The target is lysozyme from Halteria grandinella.

Target sequence: MDKFSTPSFNDHLSLIKHFEGYKGTTYKCPADVNTIGYGHTGKDVVDGMKITQEQGEKFLKEELKEHRGHVEKQFKGIPLKENQIGALTSFCYNVGPGNLNKSTLKKRILAGEDPNKVAKEELPKWNKAAGKELPGLSRRREAEAALFCK

Starting nanobody, numbered sequentially along the chain: QVQLVESGGGLVQAGGSLRLSCAASGRIDLVYFIGWFRQAQGKEREFVATISWRSGATYYTNSVKGRFTISRDDATNTVYLQMNSLKPEDTAIYYCAASESASLLVIRNPEFYLYWGQGTQVTVSS

In silico complex, binder last:
């Protein structure tokens, strides 16, 4: 509990904002696409558009509802706490619902193993690109495991 | 369950063009990116290009910028890779791949693409 006493964010939102970054004015991503906020794109993003941080968080929260839905559906019947759902939502956002669905993490939790033990052991395994461990992914998985286990 | 079927590979002389197609079917509603990776003989699979299924945004590796164009047809759920000004170093097996990751930070990483096609050979002769 000790690090995040501010009332403006839930823990998974703060985690995702940290790793995904924020920009409040329309910019071109490397692919020359209008982008704003925490990576929001779409027809609604026009040249010269400005948003507040609050509006950027709203876009992110709406996108996260989809991923939360995937988590709730896949773990239906498992009494997960909000911090646990949030951690899995962050993971799902990063790796996709198909990878979550096939994961050993999901299998072990559905089999009745202690969810905190499973999260600590399985999330860190998702830290590779092209067969090599990436420190940035390792840090993200550690943050997600810590959130899960709060 | 997403199925990807590539077509359009072949033999072409340097300077020539080819157009690859990737027909996608199944649970397309979960997909954020469909793109192309390639693997030359004896090399690791490398990112070529990807397109956001939701926004139409396109991303390319530097060595193909200006020569390759990725596009999509929503009516047929098909992704195209138009390859112009082909060079012998473009010779590879080209794979279509689909990712359900929403994060732009990992779109160049094959580990984050869950679904893969069978591959189609592109050979560029000098």
């Amino acid at each position: 509990m000790d690090k995040f006493s501010t009332p403006s964010f839930n823990d998974h939102l703060s985690l995702i904002k940290h790793f995904e970054g924020y920009k409040g004015t329309t910019y071109k991503c490397p692919a020359d696409v209008n982008t704003i906020g925490y990576g929001h794109t779409g027809k609604d993003v026009v040249d010269g558009m400005k948003i507040t941080q609050e509006q950027g968080e709203k876009f992110l929260k709406e996108e996260l509802k989809e991923h939360r839905g995937h988590v709730e559906k896949q773990f239906k019947g498992i009494p997960l706490k909000e911090n646990q759902i949030g951690a899995l939502t962050s993971f799902c956002y990063n790796v996709g619902p198909g990878n979550l669905n096939k994961s050993t993490l999901k299998k072990r939790i559905l089999a009745g193993e202690d969810p905190n033990k499973v999260a600590k052991e399985e999330l860190p395994k998702w830290n590779k690109a092209a067969g090599k461990e990436l420190p940035g992914l390792s840090r993200r998985r550690e943050a997600e495991a810590a959130l899960f286990c709060k | 369950q997403v199925q990807l079927v590539e077509s359009g590979g072949g033999l072409v002389q340097a300077g020539g063009s080819l157009r690859l197609s990737c027909a996608a079917s199944g649970r397309i509603d979960l997909v954020y990116f469909i793109g192309w990776f390639r693997q030359a003989q004896g090399k690791e699979r490398e990112f070529v290009a990807t397109i956001s299924w939701r926004s139409g945004a396109t991303y390319y590796t530097n060595s193909v910028k200006g020569r390759f164009t990725i596009s999509r047809d929503d009516a047929t759920n098909t992704v195209y890779l138009q390859m112009n000004s082909l060079k012998p170093e473009d010779t590879a097996i080209y794979y279509c791949a689909a990712s359900e990751s929403a994060s732009l930070l990992v779109i160049r990483n094959p580990e984050f693409y869950l679904y893969w096609g069978q591959g189609t050979q592109v050979t560029v002769s000098s």

Every structure and change in binding described here is a computed prediction, not a measurement.

The first mutant combines F33Y in the binder's CDR1 with L105M in CDR3. The starting design cannot be placed reliably on the target, so the old contacts are unknown. The mutant's predicted grip is tighter than before, and both mutations stay. M105 rests against the target's G136 and L137, while Y33 finds no lasting partner. Flexible, nonpolar methionine plausibly suits that patch, though its contribution is not isolated.

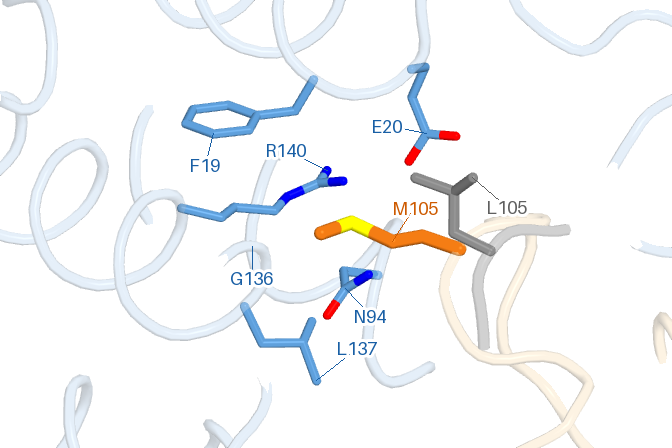
L105M near the target's G136 and L137, with the old side chain gray, the new one orange and target residues blue. Throughout, dashed lines are the polar contacts of just the one model drawn; a bond that most other predictions lack is treated as absent in the text.

Next come I107V and F112Y in CDR3. I107 grazes the target's A31, and F112 lies against its N94, V95 and L137. The predicted outcome is essentially no change, so neither is kept. V107 has no steady contact, and Y112 retains V95 and L137, suggesting that either aromatic ring can cover them.

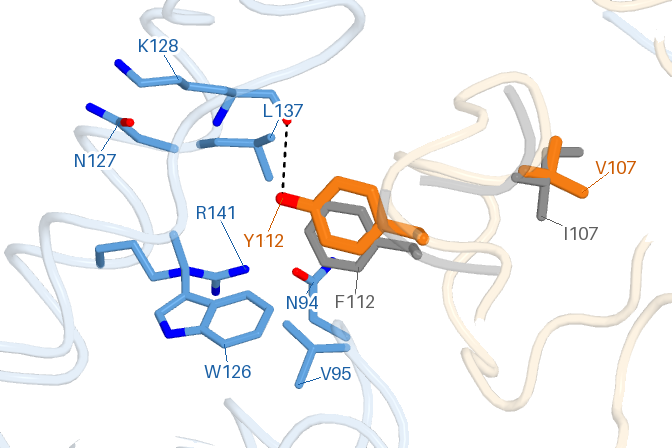
F112Y and I107V, with the target's N94, V95 and L137.

S103R replaces a CDR3 serine that hydrogen-bonds to the target's E20 and N94 and pairs backbones with its Y93. When it enters the best design so far, predicted binding is greatly weakened, and it is dropped. No reliable complex emerges. Arginine is probably too large for this closely fitted site.

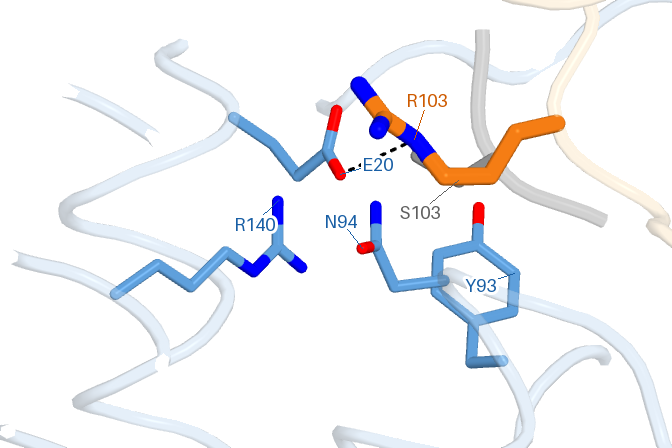
S103R, with the target's E20, Y93, N94 and R140.

R108M and N109E alter neighbors in CDR3. R108 brushes the target's P30, while N109 touches A129 and hydrogen-bonds to the K128 backbone. In simulations, this mutant is predicted to bind about as favorably as the best design so far, which stands. M108 makes no lasting contact, and E109 keeps only A129. The lost bond to K128 appears dispensable.

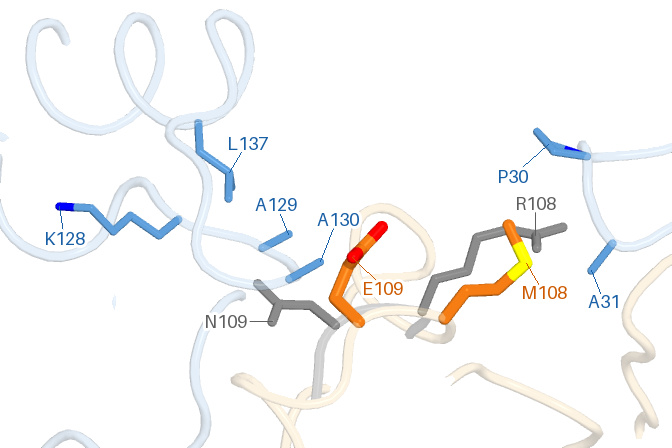
N109E and R108M, with the target's P30, K128 and A129.

Y32R, Y59W and N109L span all three CDRs. Y32 hydrogen-bonds to the target's E66 and H67, Y59 sits against its C29, A31 and V33, and N109 meets K128 and A129. The modelled grip is tighter, and all three carry forward. R32 forms salt bridges with E63 and E66 and still bonds to H67. W59 keeps C29 and A31, and L109 touches A129 and L134. Charge pairing and added nonpolar contact could both help, but their shares cannot be separated.

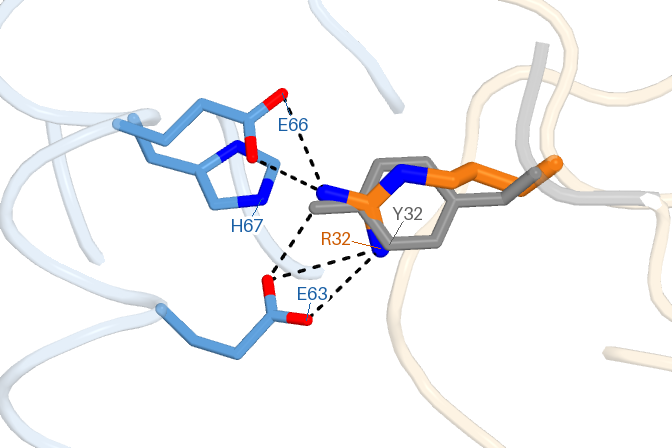
Y32R, with the target's E63, E66 and H67.

A102S changes a CDR3 alanine that leans on the target's Y93 and bonds to it backbone to backbone. The predicted result is an improvement, and the mutation is kept. Serine preserves those contacts and adds hydrogen bonds to the target's E63 and H67. Its hydroxyl likely satisfies nearby polar groups while adding little bulk.

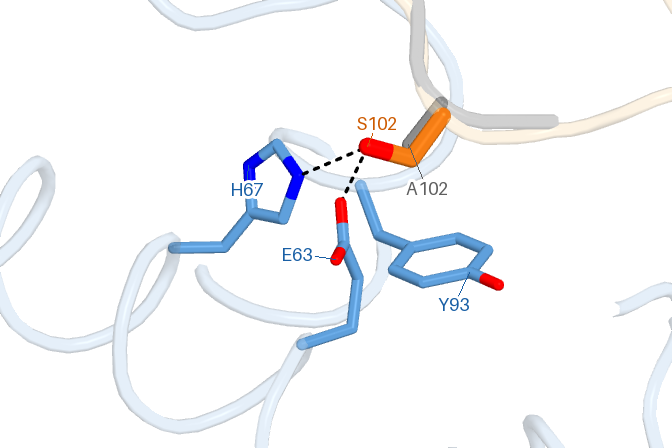
A102S, with the target's E63, H67 and Y93.

S103A removes the hydroxyl from the serine bonded to the target's E20 and N94, while L114Y replaces a CDR3 leucine resting on its G98 and K102. With both introduced, predicted binding is sharply weakened, and the pair is discarded. The binder no longer has a dependable placement. Losing serine's hydrogen bonds is a plausible cause, although the tyrosine could also contribute.

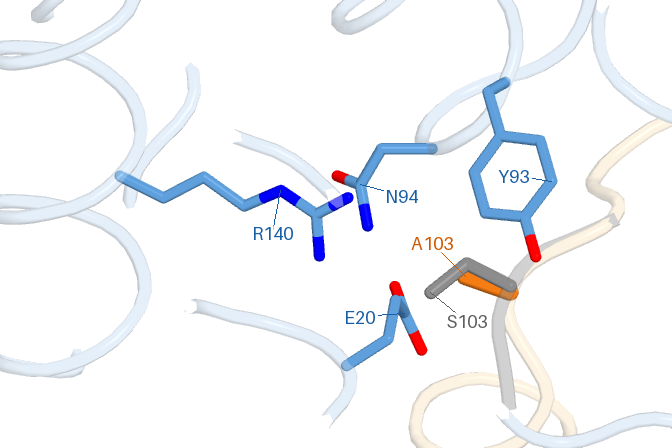
S103A, with the target's E20, Y93, N94 and R140.

L30I and L104Y follow. L30, in CDR1, skims the target's H70, and L104, in CDR3, lies against its G39. This mutant is expected to bind about as well as the best design so far and is not adopted. I30 has no steady partner, while Y104 touches and hydrogen-bonds to the target's E20. These new bonds may merely offset the lost contacts.

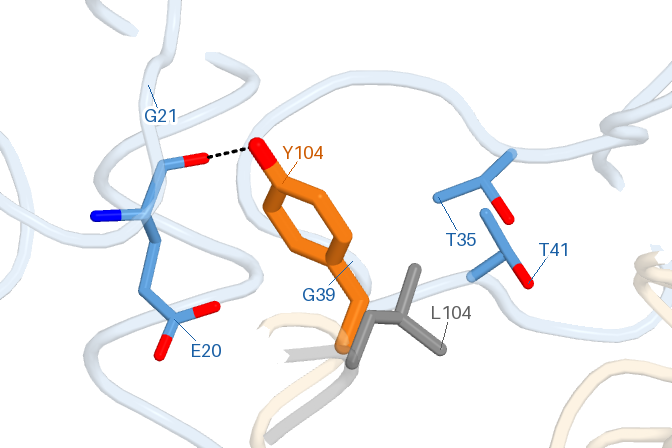
L104Y, with the target's E20 and G39.

S101F and L104H both sit in CDR3, where S101 hydrogen-bonds to the backbone of the target's N94 and L104 contacts G39. The predicted grip is far looser, so both are rejected. No trustworthy complex forms. Phenylalanine cannot make serine's side-chain bond and may crowd the loop, but histidine could share the blame.

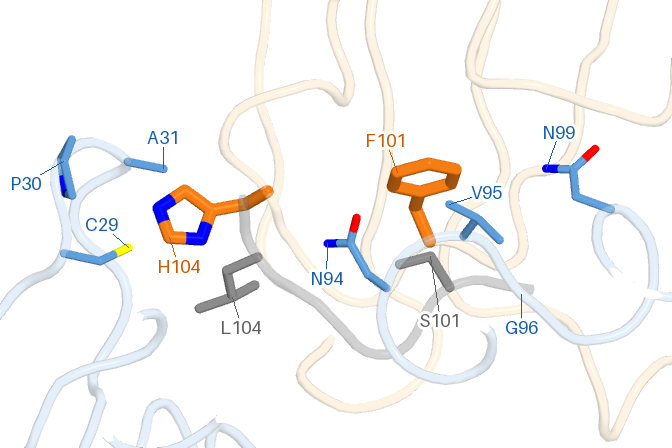
S101F and L104H, with the target's C29, P30, N94 and V95.

The next mutant carries A57M, L104Y and R108N. A57, in CDR2, touches the target's V33, L104 meets its G39, and R108 grazes P30 and A31. The computed outcome is a decline, and none is retained. M57 contacts T41 and G42 instead, Y104 touches C29 and bonds to the E20 backbone, and N108 has no stable partner. The binder's S103 and L109 lose close contact with N94 and L134, respectively, hinting at a less snug CDR3.

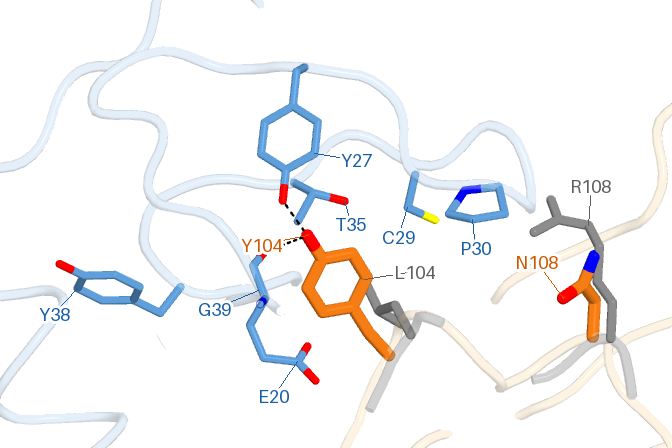
L104Y and R108N, with the target's E20, C29, P30 and G39.

V106F enlarges a CDR3 valine that only lightly touches the target's N94 and L137. On its introduction, predicted binding falls steeply, so valine stays. The ring presses against both residues, but the binder's S103 loses its hydrogen bond to N94, its R54 loses a salt bridge to E63, and its K65 loses a bond to the P30 backbone. The extra bulk seems to push the binder out of position.

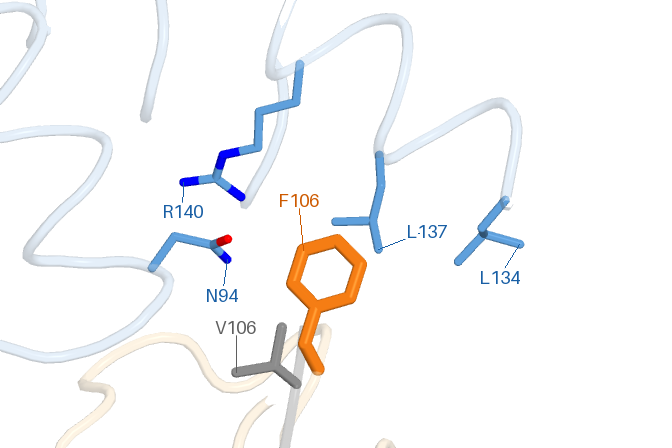
V106F, with the target's N94, L134, L137 and R140.

I28L changes a CDR1 residue with no steady target contact, and R108F replaces the arginine brushing the target's P30 and A31. This mutant is predicted to bind more favorably and becomes the best design so far. Neither new side chain holds on to the target, so direct contacts do not explain the gain. A subtle shift may be involved: the binder's L30 now meets P97 and its L104 backbone bonds to E20, while A57 and W59 let go of V33 and C29, respectively.

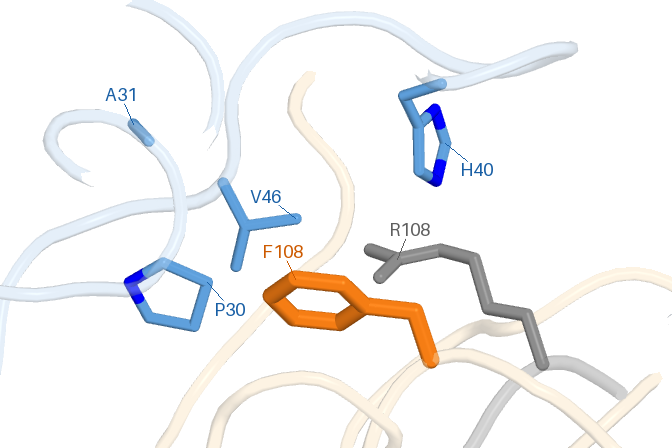
R108F, with the target's P30 and A31.

L30W swaps the binder leucine now resting on the target's P97. The predicted grip is looser, and leucine remains. Tryptophan reaches both H70 and P97, but the binder's L104 loses its backbone bond to E20. The large ring may disturb how the loops sit.

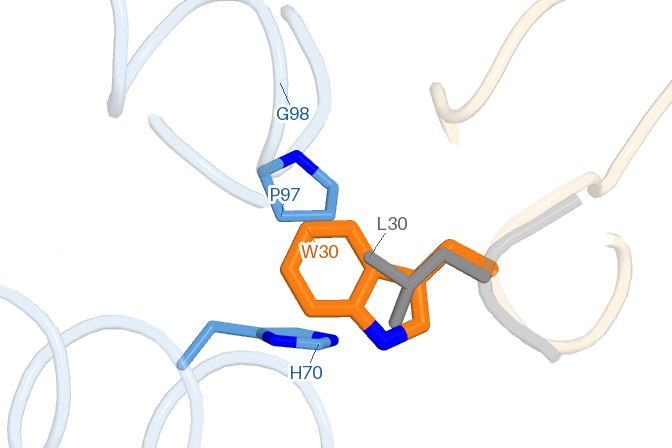
L30W, with the target's H70, P97 and G98.

L104N changes that CDR3 residue whose backbone bonds to the target's E20. The modelled outcome is a large decline, and the mutation is dropped. Asparagine only skims E20 and G39, and the bond disappears. Since tyrosine was tolerated in one earlier mutant, a bulkier, less polar side chain may help position this backbone.

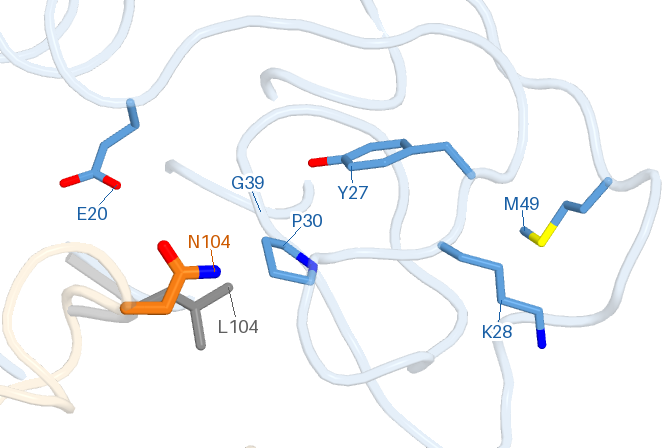
L104N, with the target's E20 and G39.

L30R and L109E put charges on binder leucines that touch the target's P97 and its A129 and L134, respectively. With both introduced, predicted binding is much weaker, and neither is kept. R30 contacts H70 and P97 but lies near the target's positively charged K73, while E109 loses L134. Repulsion and lost nonpolar contact are both plausible causes.

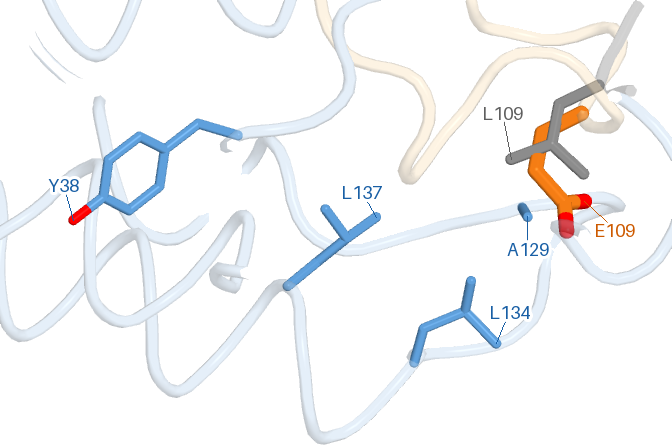
L109E, with the target's A129, L134 and L137.

The best design overall carries I28L, Y32R, F33Y, Y59W, A102S, L105M, R108F and N109L. It is predicted to bind far better than the start, with a confidently modelled interface.

Final sequence: QVQLVESGGGLVQAGGSLRLSCAASGRLDLVRYIGWFRQAQGKEREFVATISWRSGATWYTNSVKGRFTISRDDATNTVYLQMNSLKPEDTAIYYCAASESSSLMVIFLPEFYLYWGQGTQVTVSS

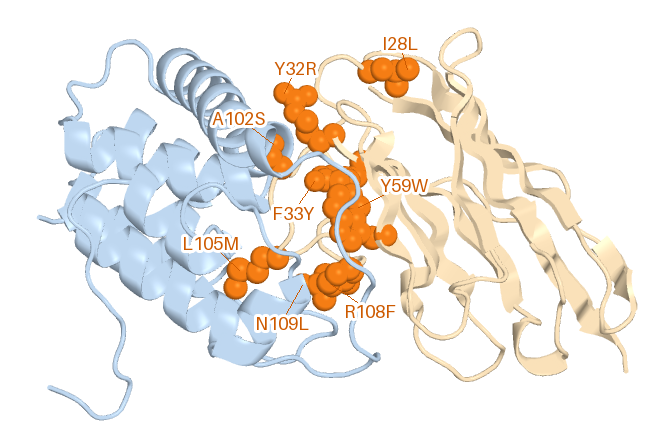
The whole final complex, with the target pale blue, the binder pale orange and side chains that differ from the start as orange spheres.

For this target, the predictions favor small, hydrogen-bonding side chains at the heart of CDR3. The binder's S101 bonds to the target's backbone at Y93 and N94, S102 to E63 and H67, and S103 to E20, N94 and R140. The backbones of the binder's L104 and M105 also engage E20, and its R32 and R54 supply positive charge opposite the target's E63 and E66.

Around this polar core, the models favor nonpolar contacts: the binder's M105 against F19, Y38, G136 and L137, its L109 against A129 and L134, an aromatic at 112 against V95 and L137, and L30 against P97. They disfavor arginine at binder position 103, asparagine at 104 and large rings at 30 or 106. Less certainly, because these mutations came in pairs, they also argue against removing the hydroxyls at 101 and 103 or replacing the leucines at 30 and 109 with charged residues.